Interviewer: The starting design is a nanobody against a putative SPP1-family phage head-tail adaptor from Bacilli.

Target sequence: MNFDIEIEIGKLIEMIEHGEVIQSVDWYRRLANQLDDNRSEFYQAARSGLKPELTFEINDFEYSNENFVRYNGQQYTIVRASKQGDMRELVCSSQVGSEVNGA

Starting nanobody: EVQLVESGGGLVQPGGSLRLSCAASGFTISTYNTAWYRQAPGKGRELVAGISPNGFKLYADSVKGRFTISRDNAKNTLYLQMNSLRPEDTAVYYCAAADSEETFFDDFDHWGQGTLVTVSS

Predicted structure:
Amino acid sequence: MNFDIEIEIGKLIEMIEHGEVIQSVDWYRRLANQLDDNRSEFYQAARSGLKPELTFEINDFEYSNENFVRYNGQQYTIVRASKQGDMRELVCSSQVGSEVNGA
Amino acid sequence: EVQLVESGGGLVQPGGSLRLSCAASGFTISTYNTAWYRQAPGKGRELVAGISPNGFKLYADSVKGRFTISRDNAKNTLYLQMNSLRPEDTAVYYCAAADSEETFFDDFDHWGQGTLVTVSS
Repeated sequence: MNFDIEIEIGKLIEMIEHGEVIQSVDWYRRLANQLDDNRSEFYQAARSGLKPELTFEINDFEYSNENFVRYNGQQYTIVRASKQGDMRELVCSSQVGSEVNGA
Repeated sequence: EVQLVESGGGLVQPGGSLRLSCAASGFTISTYNTAWYRQAPGKGRELVAGISPNGFKLYADSVKGRFTISRDNAKNTLYLQMNSLRPEDTAVYYCAAADSEETFFDDFDHWGQGTLVTVSS
């Protein structure tokens, strides 16, 4: 695996401004591998009703509990982020989502 | 012992509202990944909404904009506010929880008994 795909991962940020809670998303570029849909992590998410579509793999040290992925003009929600050795597997779905989109 | 007890289900007309509650005991709800699932007759269980310890909320597209997940940490209780209810929202609704430092909305360890919501004209 050569980490030849570029994705963005997004972290939900809550801040307080003038007494109001403001939500935003911080985006970070990452190199990734796209994994096959026949992996156990994908099947576990599908069997739990999460409707996974894509799985990406990044280095584990680059993952900090981010919630979103953007890839090829499409935004996805990370529904499972599993550590596999030095790698982090990000199972993604576009058919579930947050109230706060990563504008 | 971890327990989850749902309440608030019932019969409601289309367009109506209900608020489901899930009282948690044996753990602190704000430190767990928690979610609402539902299962309609003859169908598989599906995610409705989830909330992670850091406050990240996730909704199925079919309920987005109509349902709101929230929690009250002082009462150790998870909520689902359901507005603009439709007949297709008829299901048994389940509360679920998992202890993990990682963000995920599957592989839940603890489930409630379910509360029936019927939306009928």

How does it sit?

Designer: All complex structures and binding effects here are computed, not measured. Numbering runs sequentially along each chain, without an antibody scheme.

In CDR3, binder F105 pairs backbones with target V79, while binder E102 forms a salt bridge with target R88, and binder D106 and D107 with target R80. In CDR2, binder F56 lies against target L12, N67, F68, T77 and S98. Binder K57, Y59 and D61 hydrogen-bond along target Q95 to E99.

Interviewer: What does T103Y do in CDR3?

Designer: The predicted effect is about neutral. Threonine only grazes the target, whereas tyrosine rests on target I78 and hydrogen-bonds to the I78 and A81 backbones. These contacts bring no clear gain, so the starting design remains the parent, the best design so far.

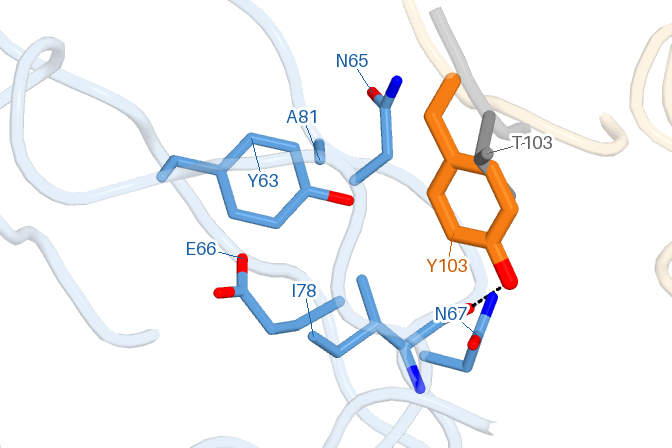
T103Y near target N65, I78 and A81, with the old side chain gray, the new one orange and target residues blue. Dashes in these pictures mark polar contacts in a single prediction; the text goes by what most predictions agree on, which may be fewer bonds.

Interviewer: And L58T+E102I?

Designer: This mutant is a poorer predicted binder. It gives up a leucine lying against target T77 and V96 and a glutamate paired with target R88. No reliable pose emerges, and either mutation could be responsible.

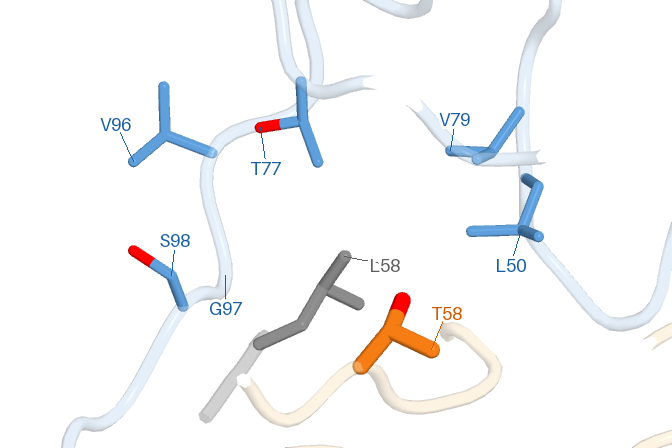
L58T with target L50, T77 and V96.

Interviewer: What about F56H?

Designer: The predicted effect is negative. Histidine is smaller and more polar, so it may not reproduce phenylalanine's packing around target L12 and F68, but the mutant's placement is too uncertain to tell.

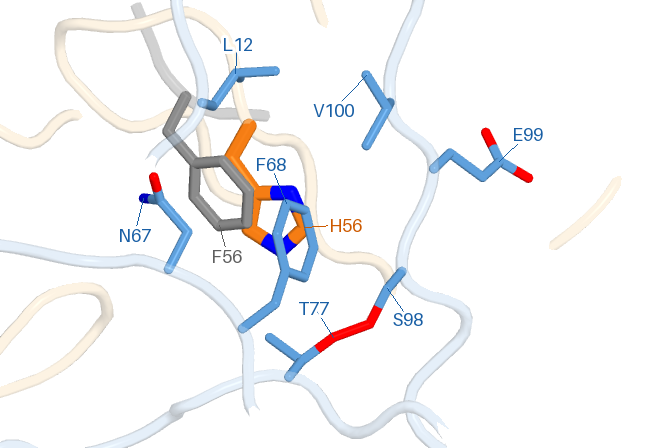
F56H among target L12, N67, F68 and T77.

Interviewer: How does A98N fare?

Designer: It is a better predicted binder and becomes the parent. Neither residue at this CDR3 position keeps contact with the target. However, binder E102 gains hydrogen bonds to the target A81 and K83 backbones and packing against S82, so asparagine may act indirectly through the loop's shape.

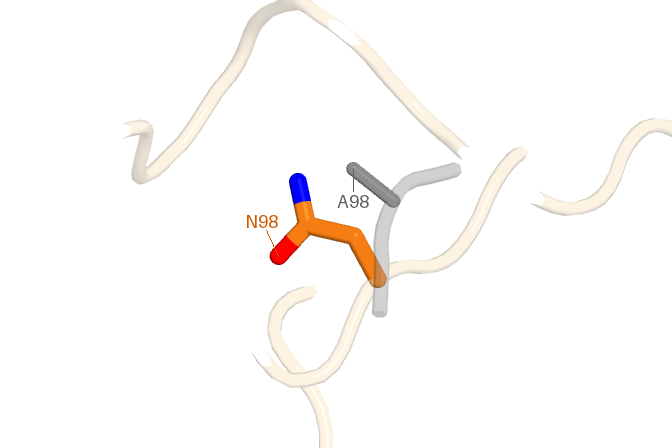
A98N, with no target residue close enough to draw.

Interviewer: What happens with Y59A+F104Y?

Designer: Their predicted effect is negative. Alanine keeps the backbone bond to target G97 but loses tyrosine's contact with target E99. Binder F104 spans target V79, R80 and A81, while Y104 rests only on R80. Binder D106 also leaves target S48. Despite some gains nearby, lost packing at either site may explain the result.

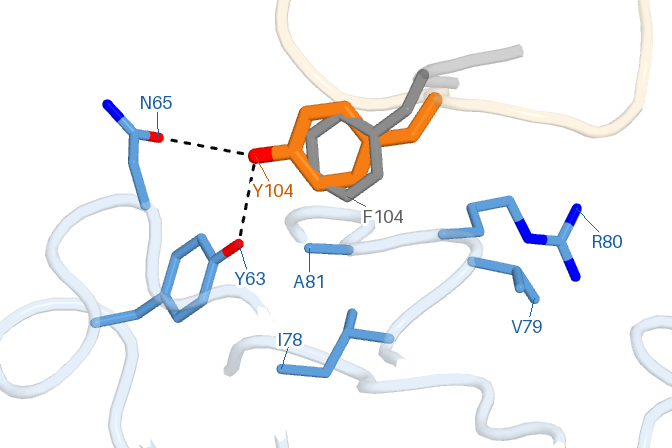
F104Y beside target V79, R80 and A81.

Interviewer: And F56N+E101Y?

Designer: That gives a poorer predicted binder. Of the ring's contacts, asparagine retains only target N67, and binder position 101 hardly meets the target either way. Binder N54 and F104 gain bonds to the target backbone, but Y59 loses its bond to target G97. The two mutations' contributions cannot be separated.

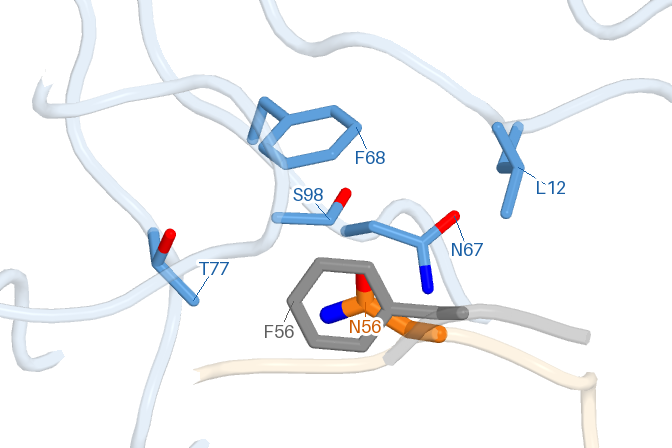
F56N near target N67, F68, T77 and S98.

Interviewer: What does K57N do?

Designer: Its predicted effect is strongly negative. Binder K57 bonds to target S98 through its backbone, which asparagine could also do, yet the mutant has no dependable pose. That contact does not explain so large a loss.

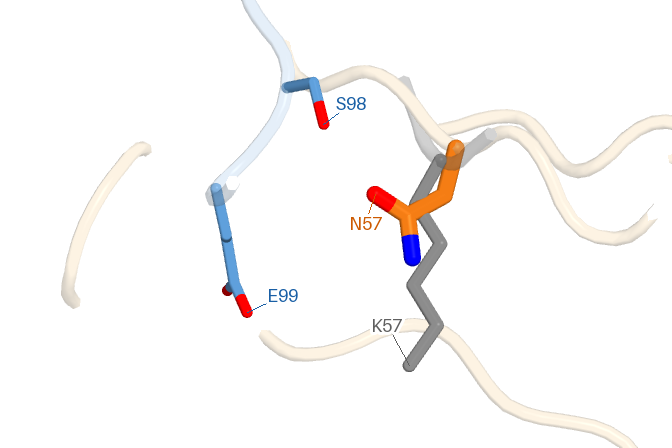
K57N beside target S98 and E99.

Interviewer: How about F56Y?

Designer: It is a poorer predicted binder. Phenylalanine sits against target N67, F68, T77 and S98, where an added hydroxyl may be hard to accommodate. With the mutant's position unresolved, that remains a guess.

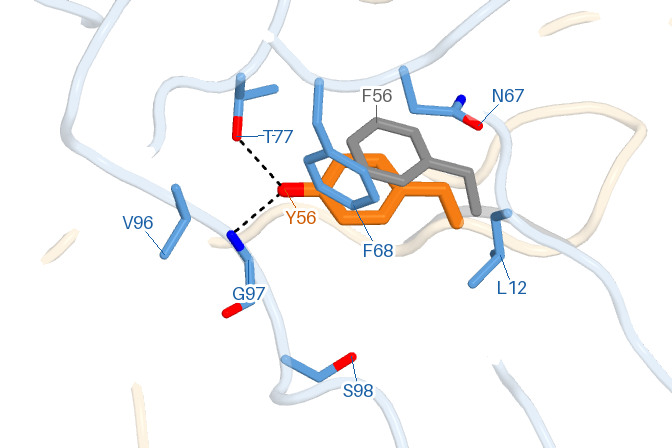
F56Y among target N67, F68, T77 and S98.

Interviewer: And E102W?

Designer: This is a far poorer predicted binder, with no trustworthy placement. Glutamate runs along target A81 to K83, hydrogen-bonding at both ends. A bulky indole probably cannot match that fit against the strand.

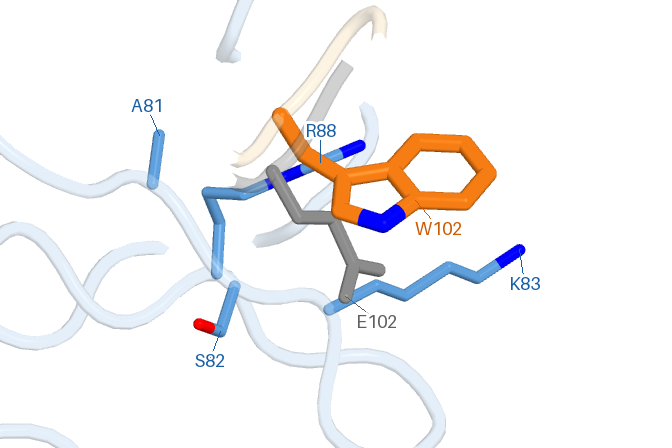
E102W with target A81, S82, K83 and R88.

Interviewer: What about E102D?

Designer: The predicted effect is negative. Aspartate keeps the backbone pairing with target A81 and forms a salt bridge with target R88, but loses the bond to target K83. Binder D106 also loses target S48. Aspartate is one carbon shorter, suggesting that reach matters as well as charge.

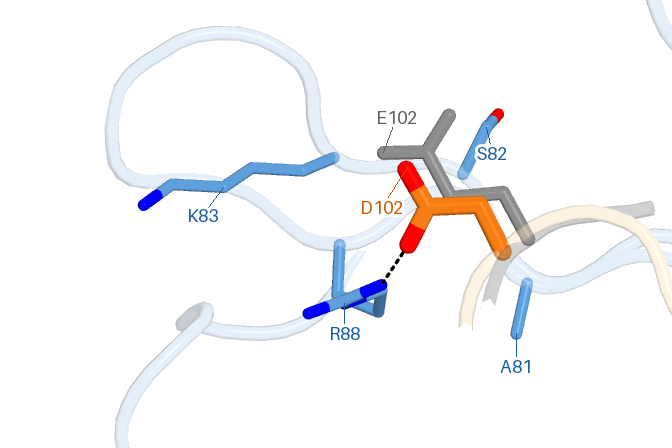
E102D alongside target A81, S82, K83 and R88.

Interviewer: And E102Y?

Designer: It too is a poorer predicted binder. Its contacts cannot be assigned reliably, but a rigid ring plausibly substitutes badly for a flexible glutamate reaching the target K83 backbone.

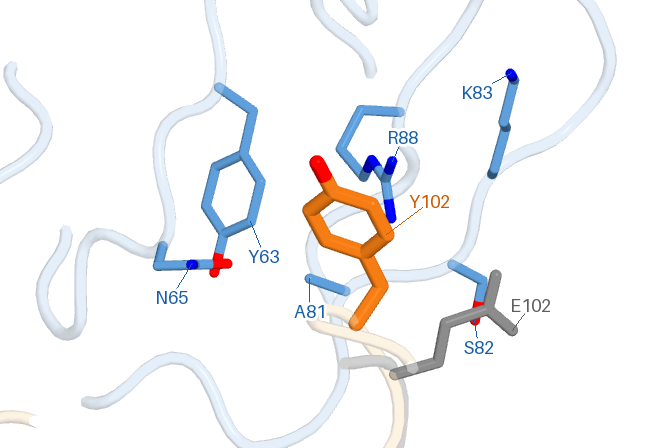
E102Y near target Y63, A81, K83 and R88.

Interviewer: What does F56S do?

Designer: Here the predicted effect is positive, and the parent now carries A98N+F56S. Serine trades the ring's broad packing for a hydrogen bond to target N67, and the pose shifts. Binder N54 gains bonds to target N65 and N67, and binder F104 reaches target I78, although binder Y59 loses its bond to target G97. Serine's small size may permit a fit that histidine, tyrosine and even asparagine do not.

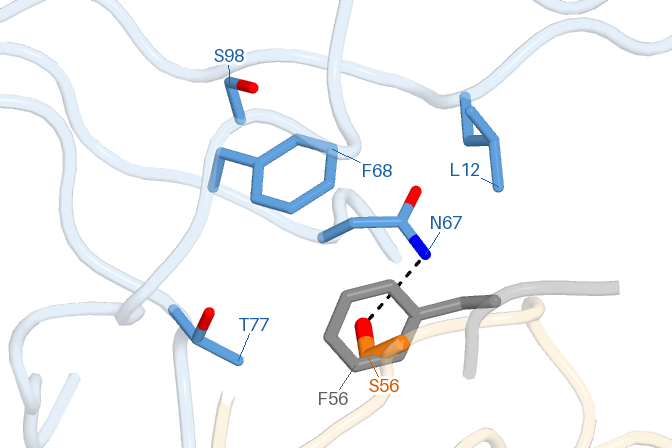
F56S with target L12, N67, F68 and T77.

Interviewer: How does D107M fare?

Designer: It is a much poorer predicted binder. In this parent, binder D107 forms a salt bridge with target R47. Uncharged methionine finds no lasting contact, the pose moves, and binder N54 and S56 lose their bonds to target N67. The salt bridge may help orient the whole nanobody.

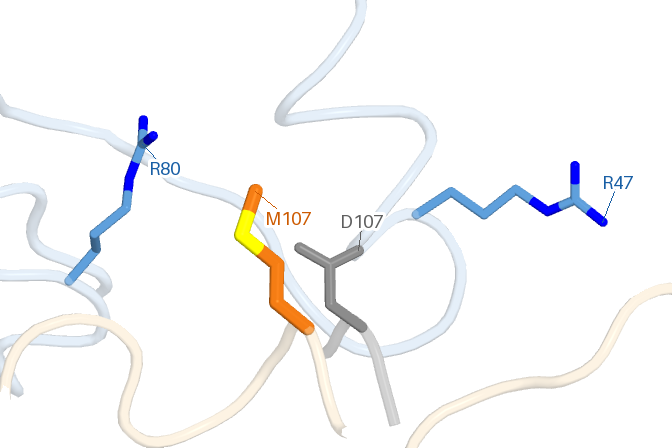
D107M beside target R47 and R80.

Interviewer: And N54R?

Designer: The predicted effect is large and negative. Asparagine hydrogen-bonds with target N65 and N67, whereas arginine lies against target K11, another positive charge. Binder S56 also loses its hydrogen bond. Repulsion and lost bonds probably both contribute.

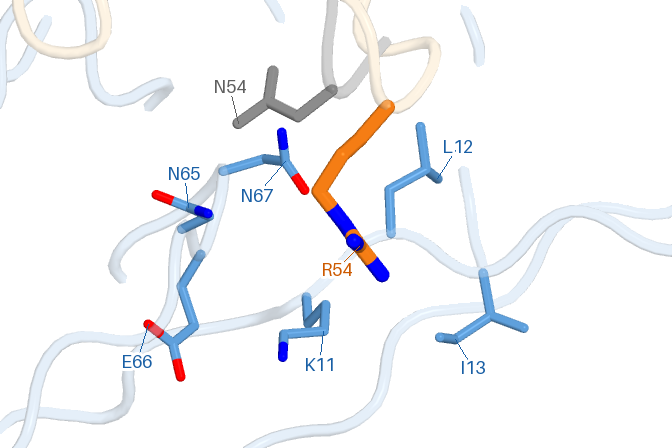
N54R near target K11, N65 and N67.

Interviewer: What about N54R+D107W?

Designer: The pair makes a poorer predicted binder than the parent. In a shifted pose, arginine touches target N65 but approaches positively charged R88, and tryptophan merely brushes target S48 in place of the R47 salt bridge. Binder E102 loses target A81. New contacts, including a salt bridge from binder K57 to target E14, may explain why the loss is milder than with N54R alone.

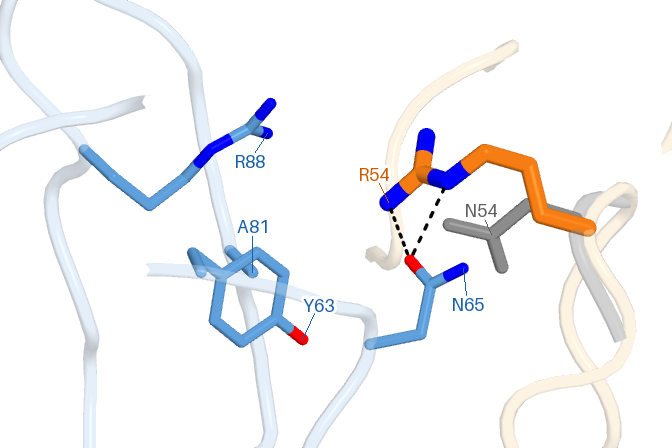
N54R near target Y63, N65, A81 and R88, with the old binder laid onto the new pose.

Interviewer: What does E102D do in this parent?

Designer: Again the predicted effect is negative. Aspartate holds the target A81 backbone and adds a hydrogen bond to S82, but misses the K83 backbone. That repeated loss supports the inference about length.

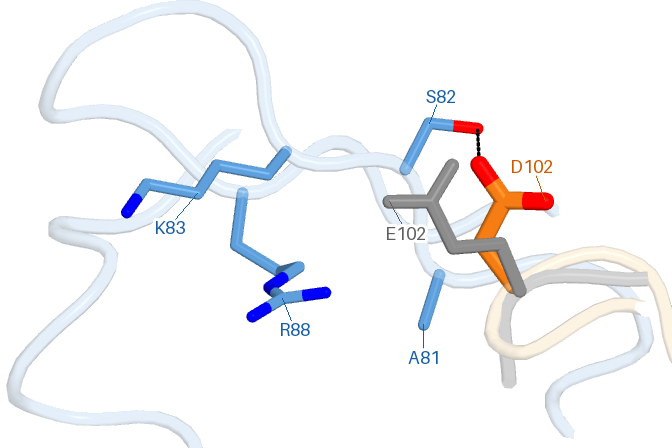
E102D with target A81, S82, K83 and R88.

Interviewer: And L58D+E102M?

Designer: This mutant is a far poorer predicted binder and cannot be placed with confidence. Aspartate puts charge where leucine meets nonpolar target L50, while methionine lacks glutamate's carboxylate for bonding to target K83. Either or both could account for it.

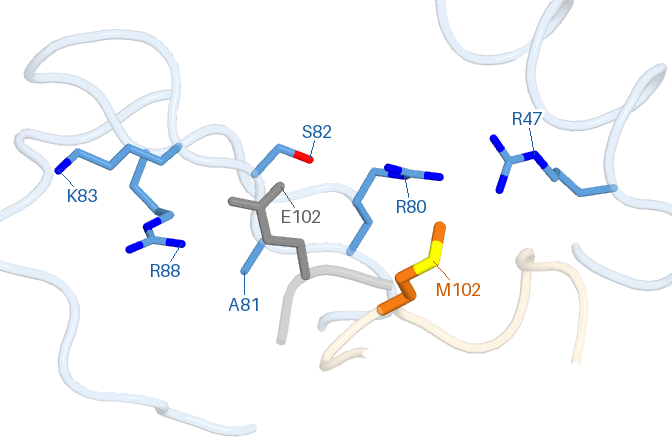
E102M near target A81, S82 and K83, with the mutant laid onto the parent's pose.

Interviewer: How about S52T+T103Y?

Designer: It is a better predicted binder, and both mutations join the parent. Binder S52 has no regular partner, and T52 only skims target N67. Binder T103 hydrogen-bonds to and rests against target R80, while Y103 keeps just the packing. An aromatic ring can pair well with arginine, but neither mutation is isolated here, and T103Y alone is about neutral in the starting design.

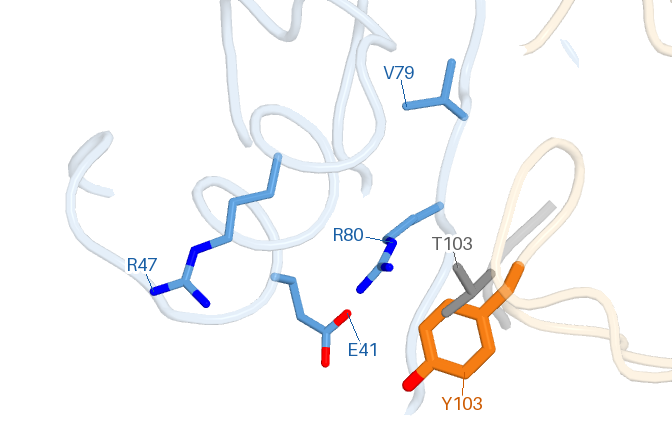
T103Y among target E41, R47, V79 and R80.

Interviewer: What does K57Y do?

Designer: Its predicted effect is negative, so lysine stays. Tyrosine retains the backbone bond to target G97, adds bonds to S98 and packs against both, while binder Y103 gains target E41. These added contacts leave the decline unexplained.

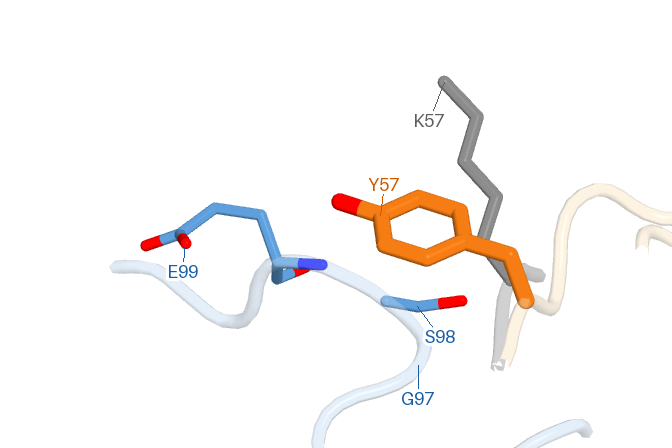
K57Y beside target G97, S98 and E99.

Interviewer: Which design comes out best overall?

Designer: S52T+F56S+A98N+T103Y, a far better predicted binder than the start, with a confidently modelled interface.

Its sequence: EVQLVESGGGLVQPGGSLRLSCAASGFTISTYNTAWYRQAPGKGRELVAGITPNGSKLYADSVKGRFTISRDNAKNTLYLQMNSLRPEDTAVYYCAANDSEEYFFDDFDHWGQGTLVTVSS

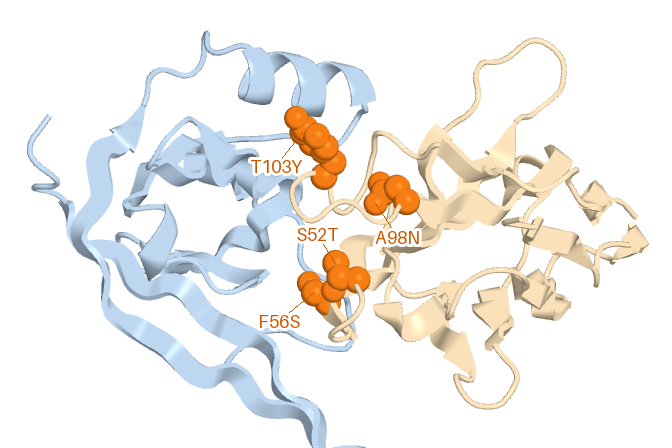
The final complex, with the target pale blue, the binder pale orange and side chains differing from the start as orange spheres.

Interviewer: What does this target want from a binder?

Designer: The predictions favor a CDR3 that follows the target strand from I78 to K83, with binder E102 and F104 pairing backbones with target A81 and V79. Position 102 prefers glutamate to shorter or aromatic replacements. Aromatic binder residues 103 to 105 cover target I78 to A81 and L50, and acidic binder D106 engages target S48 and R80. Aspartate at binder 107 and asparagine at 98 are favored too, although neither is a steady contact in the final model.

In CDR2, the predictions favor compact polar residues, N54 and S56, beside target N67. They retain lysine at 57, with binder L58 against target T77 and Q95 and binder Y59 against target G97. Framework D61 pairs with target K51.

They disfavor arginine at binder 54, histidine or tyrosine at 56, and asparagine or tyrosine at 57. Polar replacements at 58 also look unfavorable, though they appear only alongside changes at 102. Extra contacts alone do not make a better predicted binder.